# Mutations in a nanobody designed against a Blautia helix-turn-helix protein

## The starting design

The starting design was a 124-residue nanobody (VHH) modelled against a helix-turn-helix domain-containing protein from Blautia. The target sequence may represent only one domain of that protein.

Target: VYKRQTFHRNFNQYLNDARLNYACHRLENTSDSITNICLDSGFESQRTFNRVFKERYKISPSDYRSTCLKDMLS

Starting nanobody: QVQLVESVGGLVQPGDSLRLSCAASGPHLFRYILAWFRQVPGKEREFVSHIYVSGYAEYADSVEGRFTISRDSAKRTVYLQMNTLAPEDTAAYYCAAALPSDGSLTDAEDYESWGQGTLVTVSS

Modelled complex:
Amino acid sequence: VYKRQTFHRNFNQYLNDARLNYACHRLENTSDSITNICLDSGFESQRTFNRVFKERYKISPSDYRSTCLKDMLS
Amino acid sequence: QVQLVESVGGLVQPGDSLRLSCAASGPHLFRYILAWFRQVPGKEREFVSHIYVSGYAEYADSVEGRFTISRDSAKRTVYLQMNTLAPEDTAAYYCAAALPSDGSLTDAEDYESWGQGTLVTVSS
């Protein structure tokens, strides 16, 4: 863990954290399309969004939304 | 703000099984990774297992094949089924919770919420 590499990783992690937190909020609280949420979250492609989201949460954005709704109703 | 309460542990013989549970509560619990750690006096807390809301789970090498983590979202509970217990599994077991991150989430410092722990003793 070197100082320079840690700084670059933390900054990129921070950016993706913010993007993904925003996306999660939209997925939880709206019925907006996955495509619109992807773009509004700052991702330039849905492929990148789906990959980054699944890497972080181990679930697709659409399944995440379904899980959130199921938890709210239970 | 997530609160965690482990079940009572126990004293068992080598080869026995034991199931721990952890009741979780708090806002947005479904977002959290739920985990088990264990600690032997004089050592740091050691990762045992964690599970995402999707059911995706990972295990420490020392317990893989013997321990199984599961979660029940409706009951807001995470379980650790411990089979084929050995004296080296003797430890205080802790339930923990964290939001997902880019990290592996296998270090205790990655977790923000903790239960008070429960003792599991496997006689020697």

Residues are numbered sequentially along each chain, not by an antibody scheme. All structures and binding effects here were model predictions, and experiments might show otherwise.

All three of the binder's CDR loops met the target. In CDR1, Phe30 lay against the target's helical residues Glu28, Tyr64, Cys68 and Asp71, and Arg31 formed a salt bridge with target Glu28. In CDR2, Tyr52 rested on target Tyr57 and Lys58, Val53 on target Thr67, and Tyr56 on target Lys58. The binder's Ser54 hydrogen-bonded to the backbone of Lys58 and touched Ile59, both in a target loop. In CDR3, Pro100 sat against target Arg56 and Tyr57, and Asp102 formed a salt bridge with target Arg56.

Each step mutated the best design so far, called the parent sequence, and was compared with it.

## Step 1: Val53Leu/Ser101Arg

Swapped into the parent sequence, Val53Leu/Ser101Arg was predicted to boost binding. In CDR2, Val53 had reached only target Thr67, whereas the longer leucine also met target Tyr64. Position 101 in CDR3 only grazed target Arg56, as either serine or arginine. Added nonpolar contact at 53 was the likelier explanation, although neither mutation was tested alone. Both were carried forward.

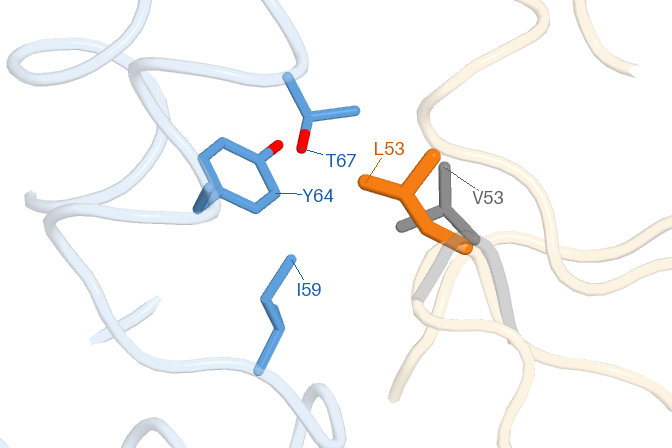
Val53Leu near target Ile59, Tyr64 and Thr67, with the old side chain in gray, the new one in orange and target residues in blue. The close-ups each come from a single predicted structure, whose polar contacts are dashed; the text follows the consensus of the predictions, so the two can differ.

## Step 2: Phe30Trp/Leu53Ala/Ser54Leu

With Phe30Trp/Leu53Ala/Ser54Leu included, the binder was predicted to underperform the parent sequence. It could not be placed reliably, so its new contacts were unknown. Tryptophan added bulk where Phe30 met target Cys68 and Asp71, alanine shortened the side chain facing target Tyr64 and Thr67, and leucine removed the hydroxyl at 54. Any of these could have contributed, and none was kept.

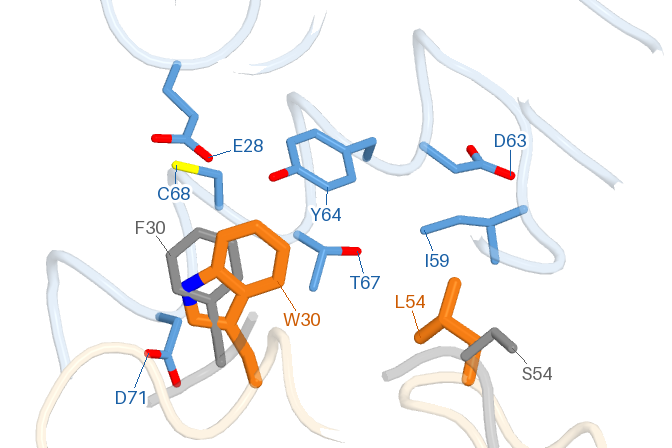
Phe30Trp and Ser54Leu, with target Glu28, Ile59, Tyr64, Cys68 and Asp71.

## Step 3: Ser54Asp

The Ser54Asp mutation greatly reduced predicted binding relative to the parent sequence. Ser54 had hydrogen-bonded to the backbone of target Lys58 and touched target Ile59, and the variant had no dependable pose. Aspartate is larger, charged and normally unable to donate a hydrogen bond from its side chain, so it probably suited this close approach poorly despite the nearby lysine. Serine was retained.

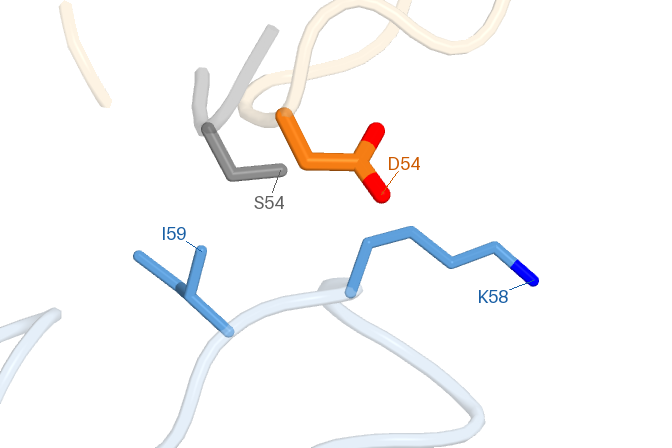
Ser54Asp beside target Lys58 and Ile59.

## Step 4: Leu53Val/Pro100His/Arg101Ile

For the binder in complex with the target, Leu53Val/Pro100His/Arg101Ile was predicted to be strongly affinity-reducing. No convincing complex emerged. Valine restored the shorter side chain that had missed target Tyr64, histidine replaced the rigid proline lying on target Tyr57, and isoleucine replaced an arginine that scarcely met the target. Their effects could not be separated, and the parent sequence stood.

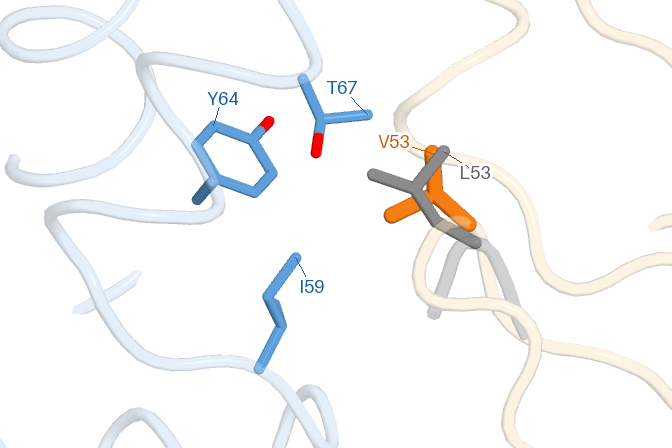
Leu53Val among target Ile59, Tyr64 and Thr67.

## Step 5: Arg31Lys/Arg101His

Checked in silico, Arg31Lys/Arg101His looked about level with the parent sequence in predicted binding. Lys31 kept the salt bridge to target Glu28 but lost arginine's packing against it, and His101 only brushed target Arg4 and Arg56. The pose shifted, and the binder's Asp102 gained a salt bridge with target Arg9. Either positive side chain thus appeared workable at 31, but the variant was not adopted.

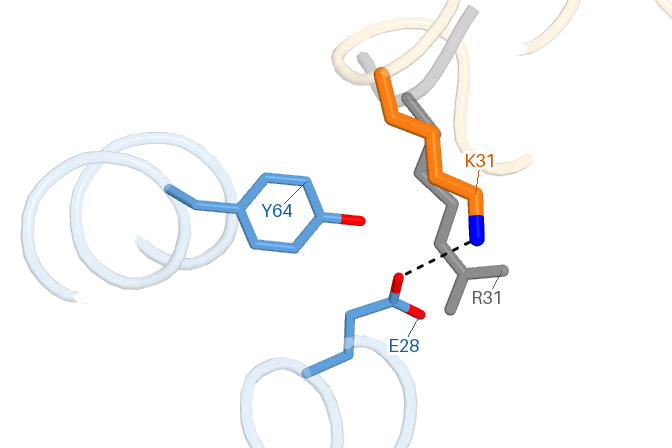
Arg31Lys near target Glu28 and Tyr64.

## Step 6: Tyr52Val/Ser54Gly/Tyr56Ile

Introduced into the parent sequence, Tyr52Val/Ser54Gly/Tyr56Ile was predicted to impair binding. The variant's placement was uncertain. Both CDR2 tyrosines had rested on target Lys58, and Ser54 had bonded to that residue's backbone. Aromatic rings can cover the nonpolar stem of a lysine, so losing them together with the serine hydroxyl may have loosened the loop's hold. The mutations were dropped.

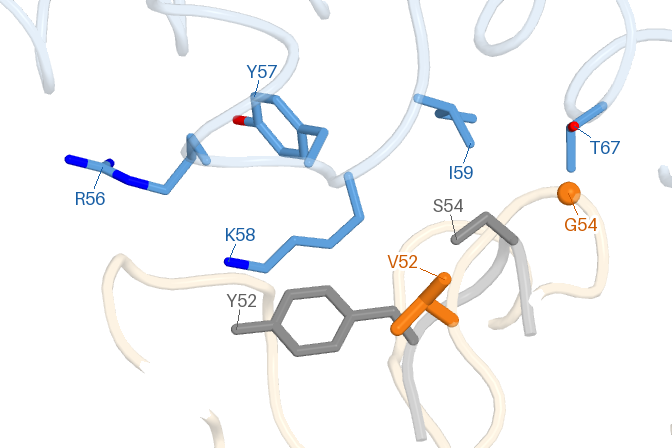
Tyr52Val and Ser54Gly, with target Arg56, Tyr57, Lys58 and Ile59.

## Step 7: Tyr52Phe/Arg101Ile

Carrying Tyr52Phe/Arg101Ile, the binder was expected to bind less well than the parent sequence. No reliable pose was obtained. Phenylalanine preserved the ring that had lain on target Lys58, and Arg101 had made only glancing contact with target Arg56, so the contacts did not explain the decline. The parent sequence was unchanged.

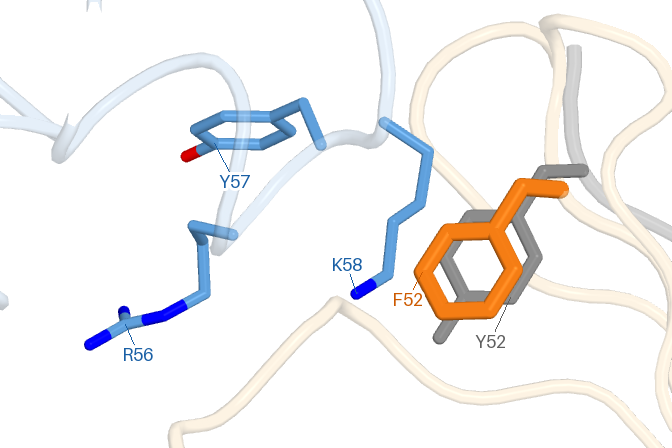
Tyr52Phe beside target Arg56, Tyr57 and Lys58.

## Step 8: Arg31His/Ser54Gln/Pro100Val

The effect of Arg31His/Ser54Gln/Pro100Val on predicted binding was a large reduction. The complex could not be modelled with confidence. Histidine, being shorter and mostly neutral, was unlikely to sustain Arg31's salt bridge with target Glu28. Glutamine added length where Ser54 approached the target backbone, and valine removed the proline ring from target Tyr57. No single cause was isolated, and the variant was discarded.

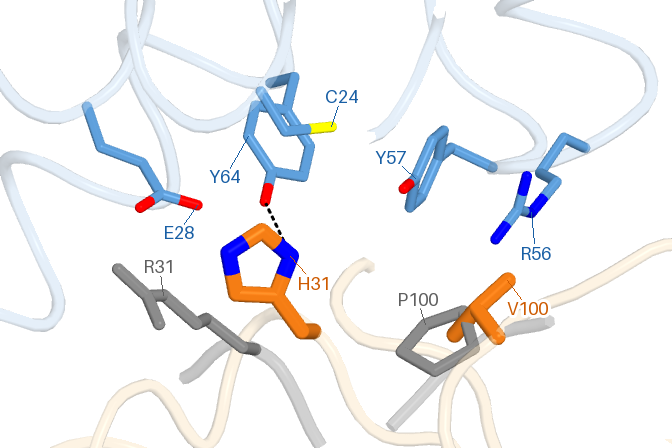
Arg31His and Pro100Val, with target Cys24, Glu28, Arg56, Tyr57 and Tyr64.

## Step 9: Phe30Val/Arg31His/Tyr56Phe

In the modelled complex, Phe30Val/Arg31His/Tyr56Phe was a strongly affinity-reducing change. The binder had no trustworthy placement. CDR1 gave up both the ring lying on target Cys68 and Asp71 and the charge paired with target Glu28. These losses seemed more consequential than removing a hydroxyl from the binder's Tyr56, which faced target Lys58, but that remained an inference. Nothing was carried forward.

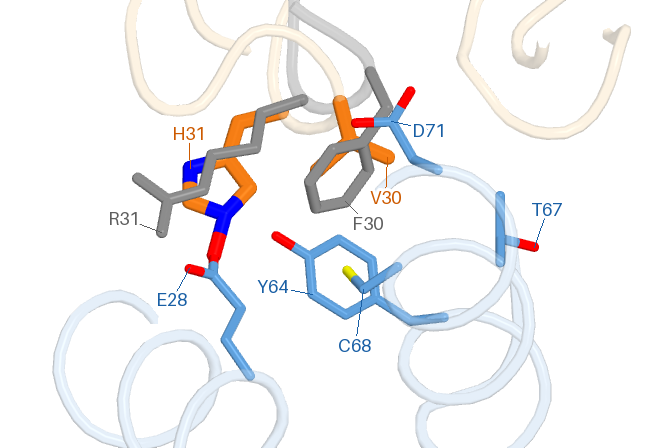
Phe30Val and Arg31His near target Glu28, Tyr64, Cys68 and Asp71.

## Step 10: Leu53Tyr/Arg101Pro

Assessed computationally, Leu53Tyr/Arg101Pro looked like a major downgrade in predicted binding. No credible pose resulted. Tyrosine may have been too bulky for the space Leu53 filled against target Tyr64 and Thr67. Alternatively, proline may have distorted the CDR3 backbone beside target Arg56. The parent sequence was retained.

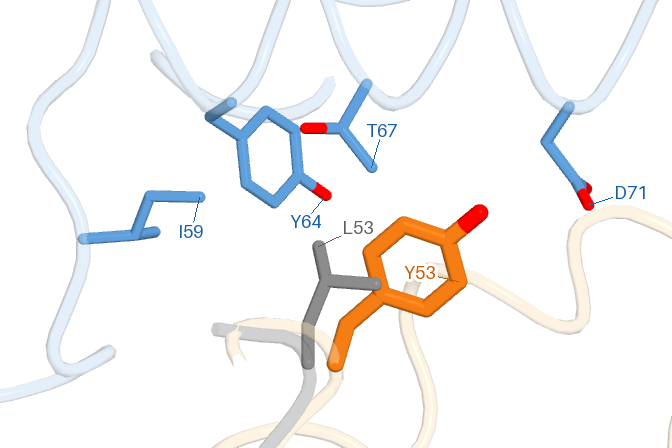
Leu53Tyr among target Ile59, Tyr64, Thr67 and Asp71.

## Step 11: Phe30His/Tyr52Phe/Asp110Tyr

Swapped into the parent sequence, Phe30His/Tyr52Phe/Asp110Tyr was predicted to boost binding greatly. His30 kept phenylalanine's contacts with target Cys68 and Asp71, also met target Tyr64, and hydrogen-bonded to Asp71. Phe52 lay on target Tyr57 as well as Lys58. Position 110 in CDR3 made no steady target contact before or after.

Elsewhere, the binder's Arg31 gained contact with target Cys24. Its Asp102 settled against target Gln13 and exchanged a like-charge approach to target Asp17 for a backbone hydrogen bond. A ring with a polar nitrogen plausibly suited the partly acidic patch at 30, but the gain could not be assigned to one mutation. All three entered the parent sequence.

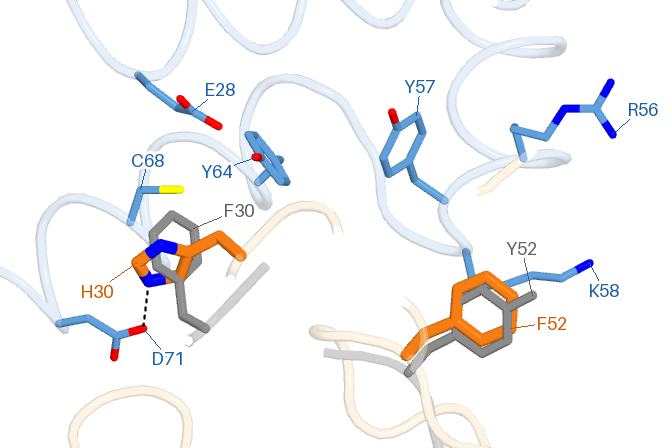
Phe30His and Tyr52Phe, with target Tyr57, Lys58, Tyr64, Cys68 and Asp71.

## Step 12: Phe52Trp/Leu53Arg

With Phe52Trp/Leu53Arg included, the binder was predicted to fall far below the parent sequence. Its position on the target was unresolved. Tryptophan enlarged the ring facing target Tyr57 and Lys58, while arginine put a long, charged side chain where leucine had met target Tyr64 and Thr67. Crowding or the cost of burying charge may have been responsible. Neither mutation was kept.

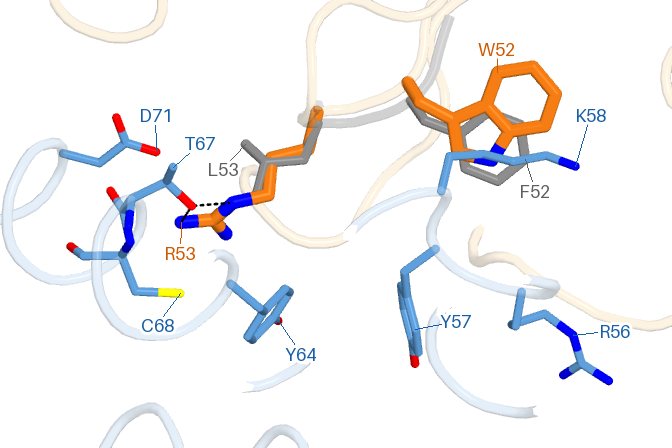
Phe52Trp and Leu53Arg near target Tyr57, Lys58, Tyr64 and Thr67.

## Step 13: Leu53Ser/Arg101Val

Relative to the parent sequence, Leu53Ser/Arg101Val sharply reduced predicted binding. No dependable complex was found. Arg101 had by now formed a backbone hydrogen bond with target Arg56, a type of contact that need not depend on the side chain. Replacing leucine with a small, polar serine opposite target Tyr64 and Thr67 was the likelier cause, though it was not isolated. The variant was set aside.

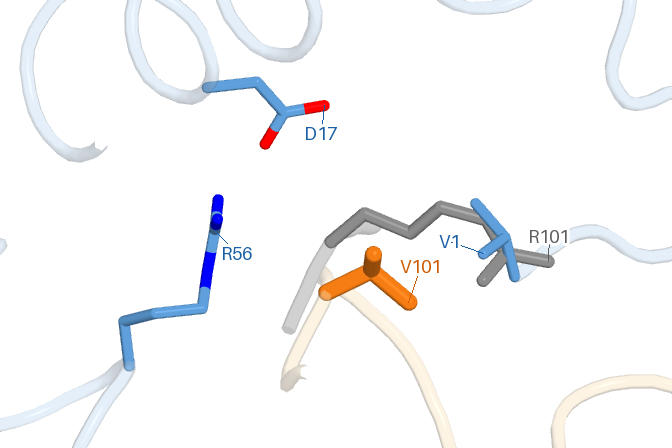
Arg101Val near target Val1, Asp17 and Arg56.

## Step 14: Asp102Gly

For the bound nanobody, Asp102Gly was predicted to be strongly affinity-reducing. Asp102 had rested on target Gln13 and made a backbone hydrogen bond with target Asp17, whereas glycine only skimmed these residues and target Arg56. The binder's His30 also left target Tyr64 and Asp71 for target Glu28. This suggested that the CDR3 side chain helped to position the whole binder. Aspartate was retained.

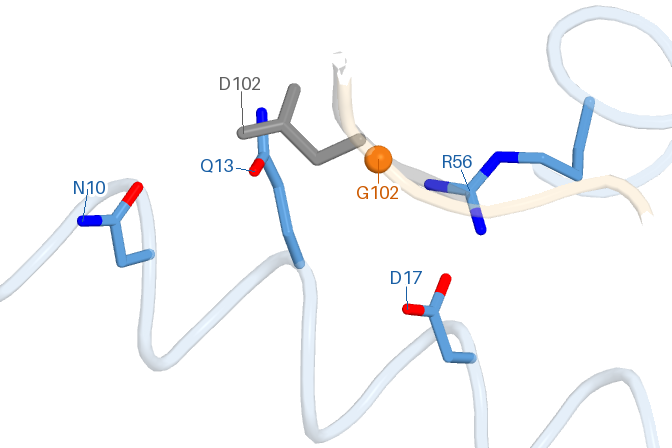
Asp102Gly with target Asn10, Gln13, Asp17 and Arg56.

## Step 15: Asp102Ser

Checked in silico, Asp102Ser looked like a downgrade in predicted binding, though a milder one than glycine. Serine preserved the contact with target Gln13 and the backbone bond with target Asp17, and added a hydrogen bond to Asp17. However, the binder's His30 again lost target Tyr64 and Asp71 and bonded to target Glu28. The local gain apparently did not offset the disturbance in CDR1, and the mutation was dropped.

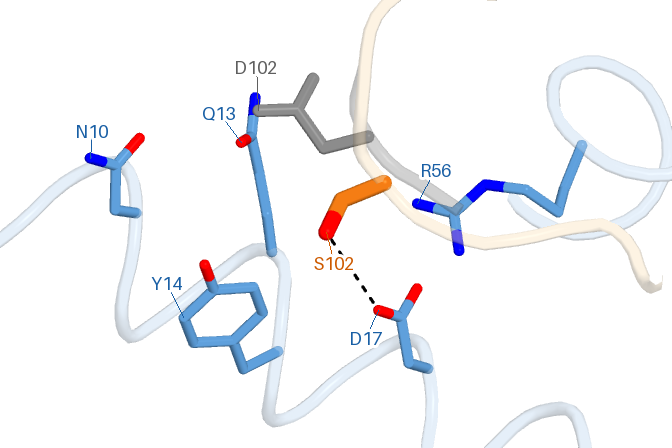
Ser replacing Asp102 near target Gln13, Tyr14, Asp17 and Arg56.

## Step 16: His30Phe/Arg101Thr/Ser104Pro

Introduced into the parent sequence, His30Phe/Arg101Thr/Ser104Pro was predicted to impair binding severely. Phe30 lay against target Glu28, Tyr64, Cys68 and Met72, without histidine's hydrogen bond to target Asp71. In CDR3, Thr101 bonded to target Arg9 in place of the backbone bond with Arg56, and position 104 went from no steady contact to grazing target Phe7. The binder's Asp102 traded its bond with target Asp17 for a salt bridge with target Arg56. The result was consistent with a role for His30 but did not isolate it. The variant was not adopted.

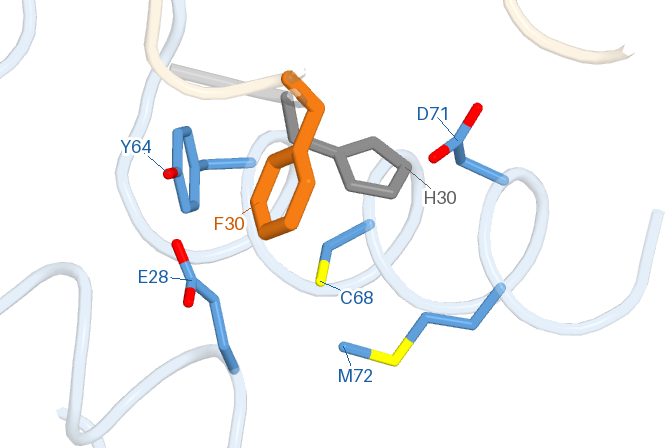
His30Phe among target Glu28, Tyr64, Cys68, Asp71 and Met72.

## Step 17: Arg101Ile

With Arg101Ile included, the binder was predicted to outbind the parent sequence by a wide margin. Isoleucine lost the backbone hydrogen bond with target Arg56 and made only slight contact there. The neighbouring Asp102 gave up its packing on target Gln13 and its bond with target Asp17, and formed a salt bridge with target Arg56.

Removing a positive charge beside the target's arginine may have favored this pairing, although step 16 showed that the bridge alone was insufficient. Ile101 had also appeared in steps 4 and 7, so its predicted benefit evidently depended on the surrounding sequence. It was carried forward.

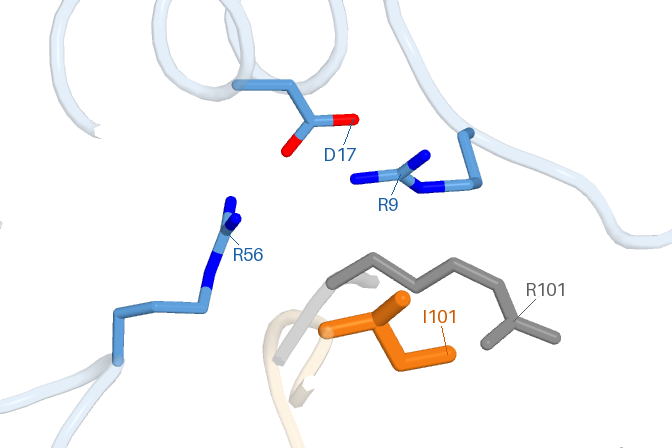
Arg101Ile near target Arg9, Asp17 and Arg56.

## Step 18: Asp102Ile

The Asp102Ile mutation greatly reduced predicted binding relative to the parent sequence. The variant could not be placed reliably. Asp102 had formed a hydrogen bond with target Gln13 and a salt bridge with target Arg56, and an isoleucine side chain could supply neither. Together with the glycine and serine results, this pointed to a preference for aspartate, which was retained.

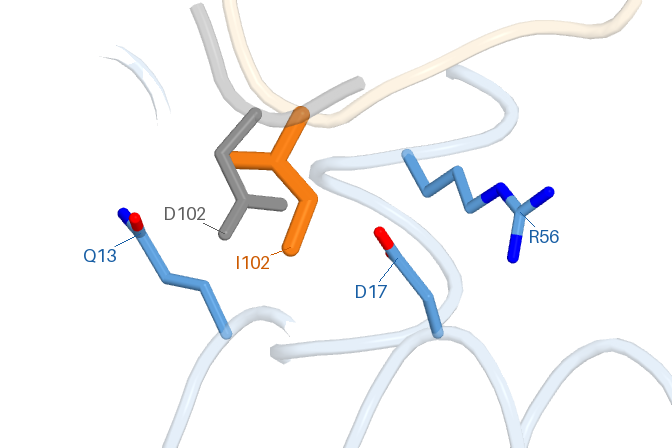
Asp102Ile beside target Gln13, Asp17 and Arg56.

## Step 19: Arg31Leu/Tyr110Arg

For the binder in complex with the target, Arg31Leu/Tyr110Arg was predicted to be strongly affinity-reducing. No convincing pose emerged. Arg31 had touched target Cys24 and paired with target Glu28, whereas Tyr110 had no steady target contact. Loss of the salt bridge was the simpler explanation, in keeping with the histidine variants at 31, but an indirect effect at 110 was not excluded. The parent sequence stood.

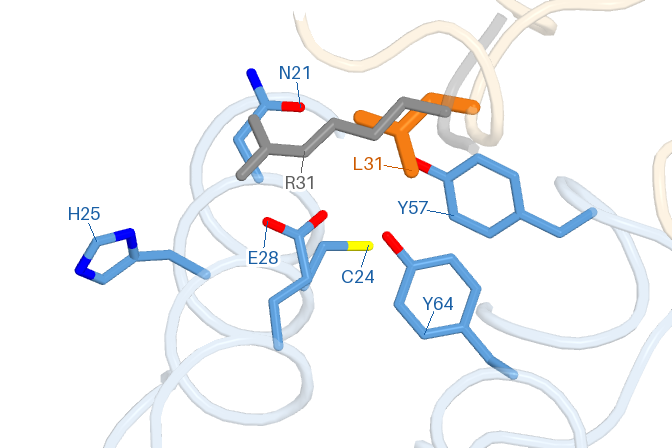
Arg31Leu with target Cys24, His25, Glu28, Tyr57 and Tyr64.

## The final design

The best design came from step 17 and differed from the start by Phe30His/Tyr52Phe/Val53Leu/Ser101Ile/Asp110Tyr.

Final nanobody: QVQLVESVGGLVQPGDSLRLSCAASGPHLHRYILAWFRQVPGKEREFVSHIFLSGYAEYADSVEGRFTISRDSAKRTVYLQMNTLAPEDTAAYYCAAALPIDGSLTDAEYYESWGQGTLVTVSS

Its predicted binding was far better than that of the starting design, and its interface was modelled with confidence. Beyond the contacts already described, the binder's framework residues Ser73 and Ala74 hydrogen-bonded to target Asp71, the latter through the backbone. Its CDR3 residue Glu109 lay against target Lys3.

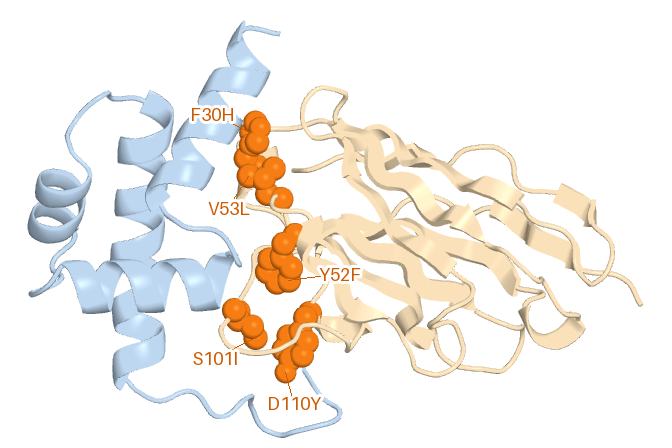
The whole final complex, with the target in pale blue, the binder in pale orange and side chains that differ from the start as orange spheres.

## What the predictions favored against this target

The clearest preferences came from mutations tested alone. The predictions favored a small hydroxyl side chain at binder position 54, next to the backbone of target Lys58, and aspartate at 102, facing target Gln13 and Arg56. At 101 they favored isoleucine over arginine, but this was seen only once His30, Phe52 and Tyr110 were all present.

The other preferences rested on combined mutations and were less certain. In CDR1, the predictions favored histidine at 30, a ring able to lie on target Tyr64 and Cys68 while bonding to Asp71, and a positive charge at 31 for target Glu28. In CDR2, they favored aromatic rings at 52 and 56 around target Lys58, and a medium-sized nonpolar leucine at 53 against target Tyr64 and Thr67. Proline at 100, resting on target Arg56 and Tyr57, was never replaced in an improved design. The contribution of the binder's Tyr110 remained unexplained.

The changes to avoid, according to these predictions, were removing the charge at binder positions 31 or 102, replacing Ser54, making residue 53 much smaller, bulkier or charged, and introducing tryptophan at 30 or 52. Added contacts at one site did not ensure better predicted binding when His30 lost its hold on target Asp71.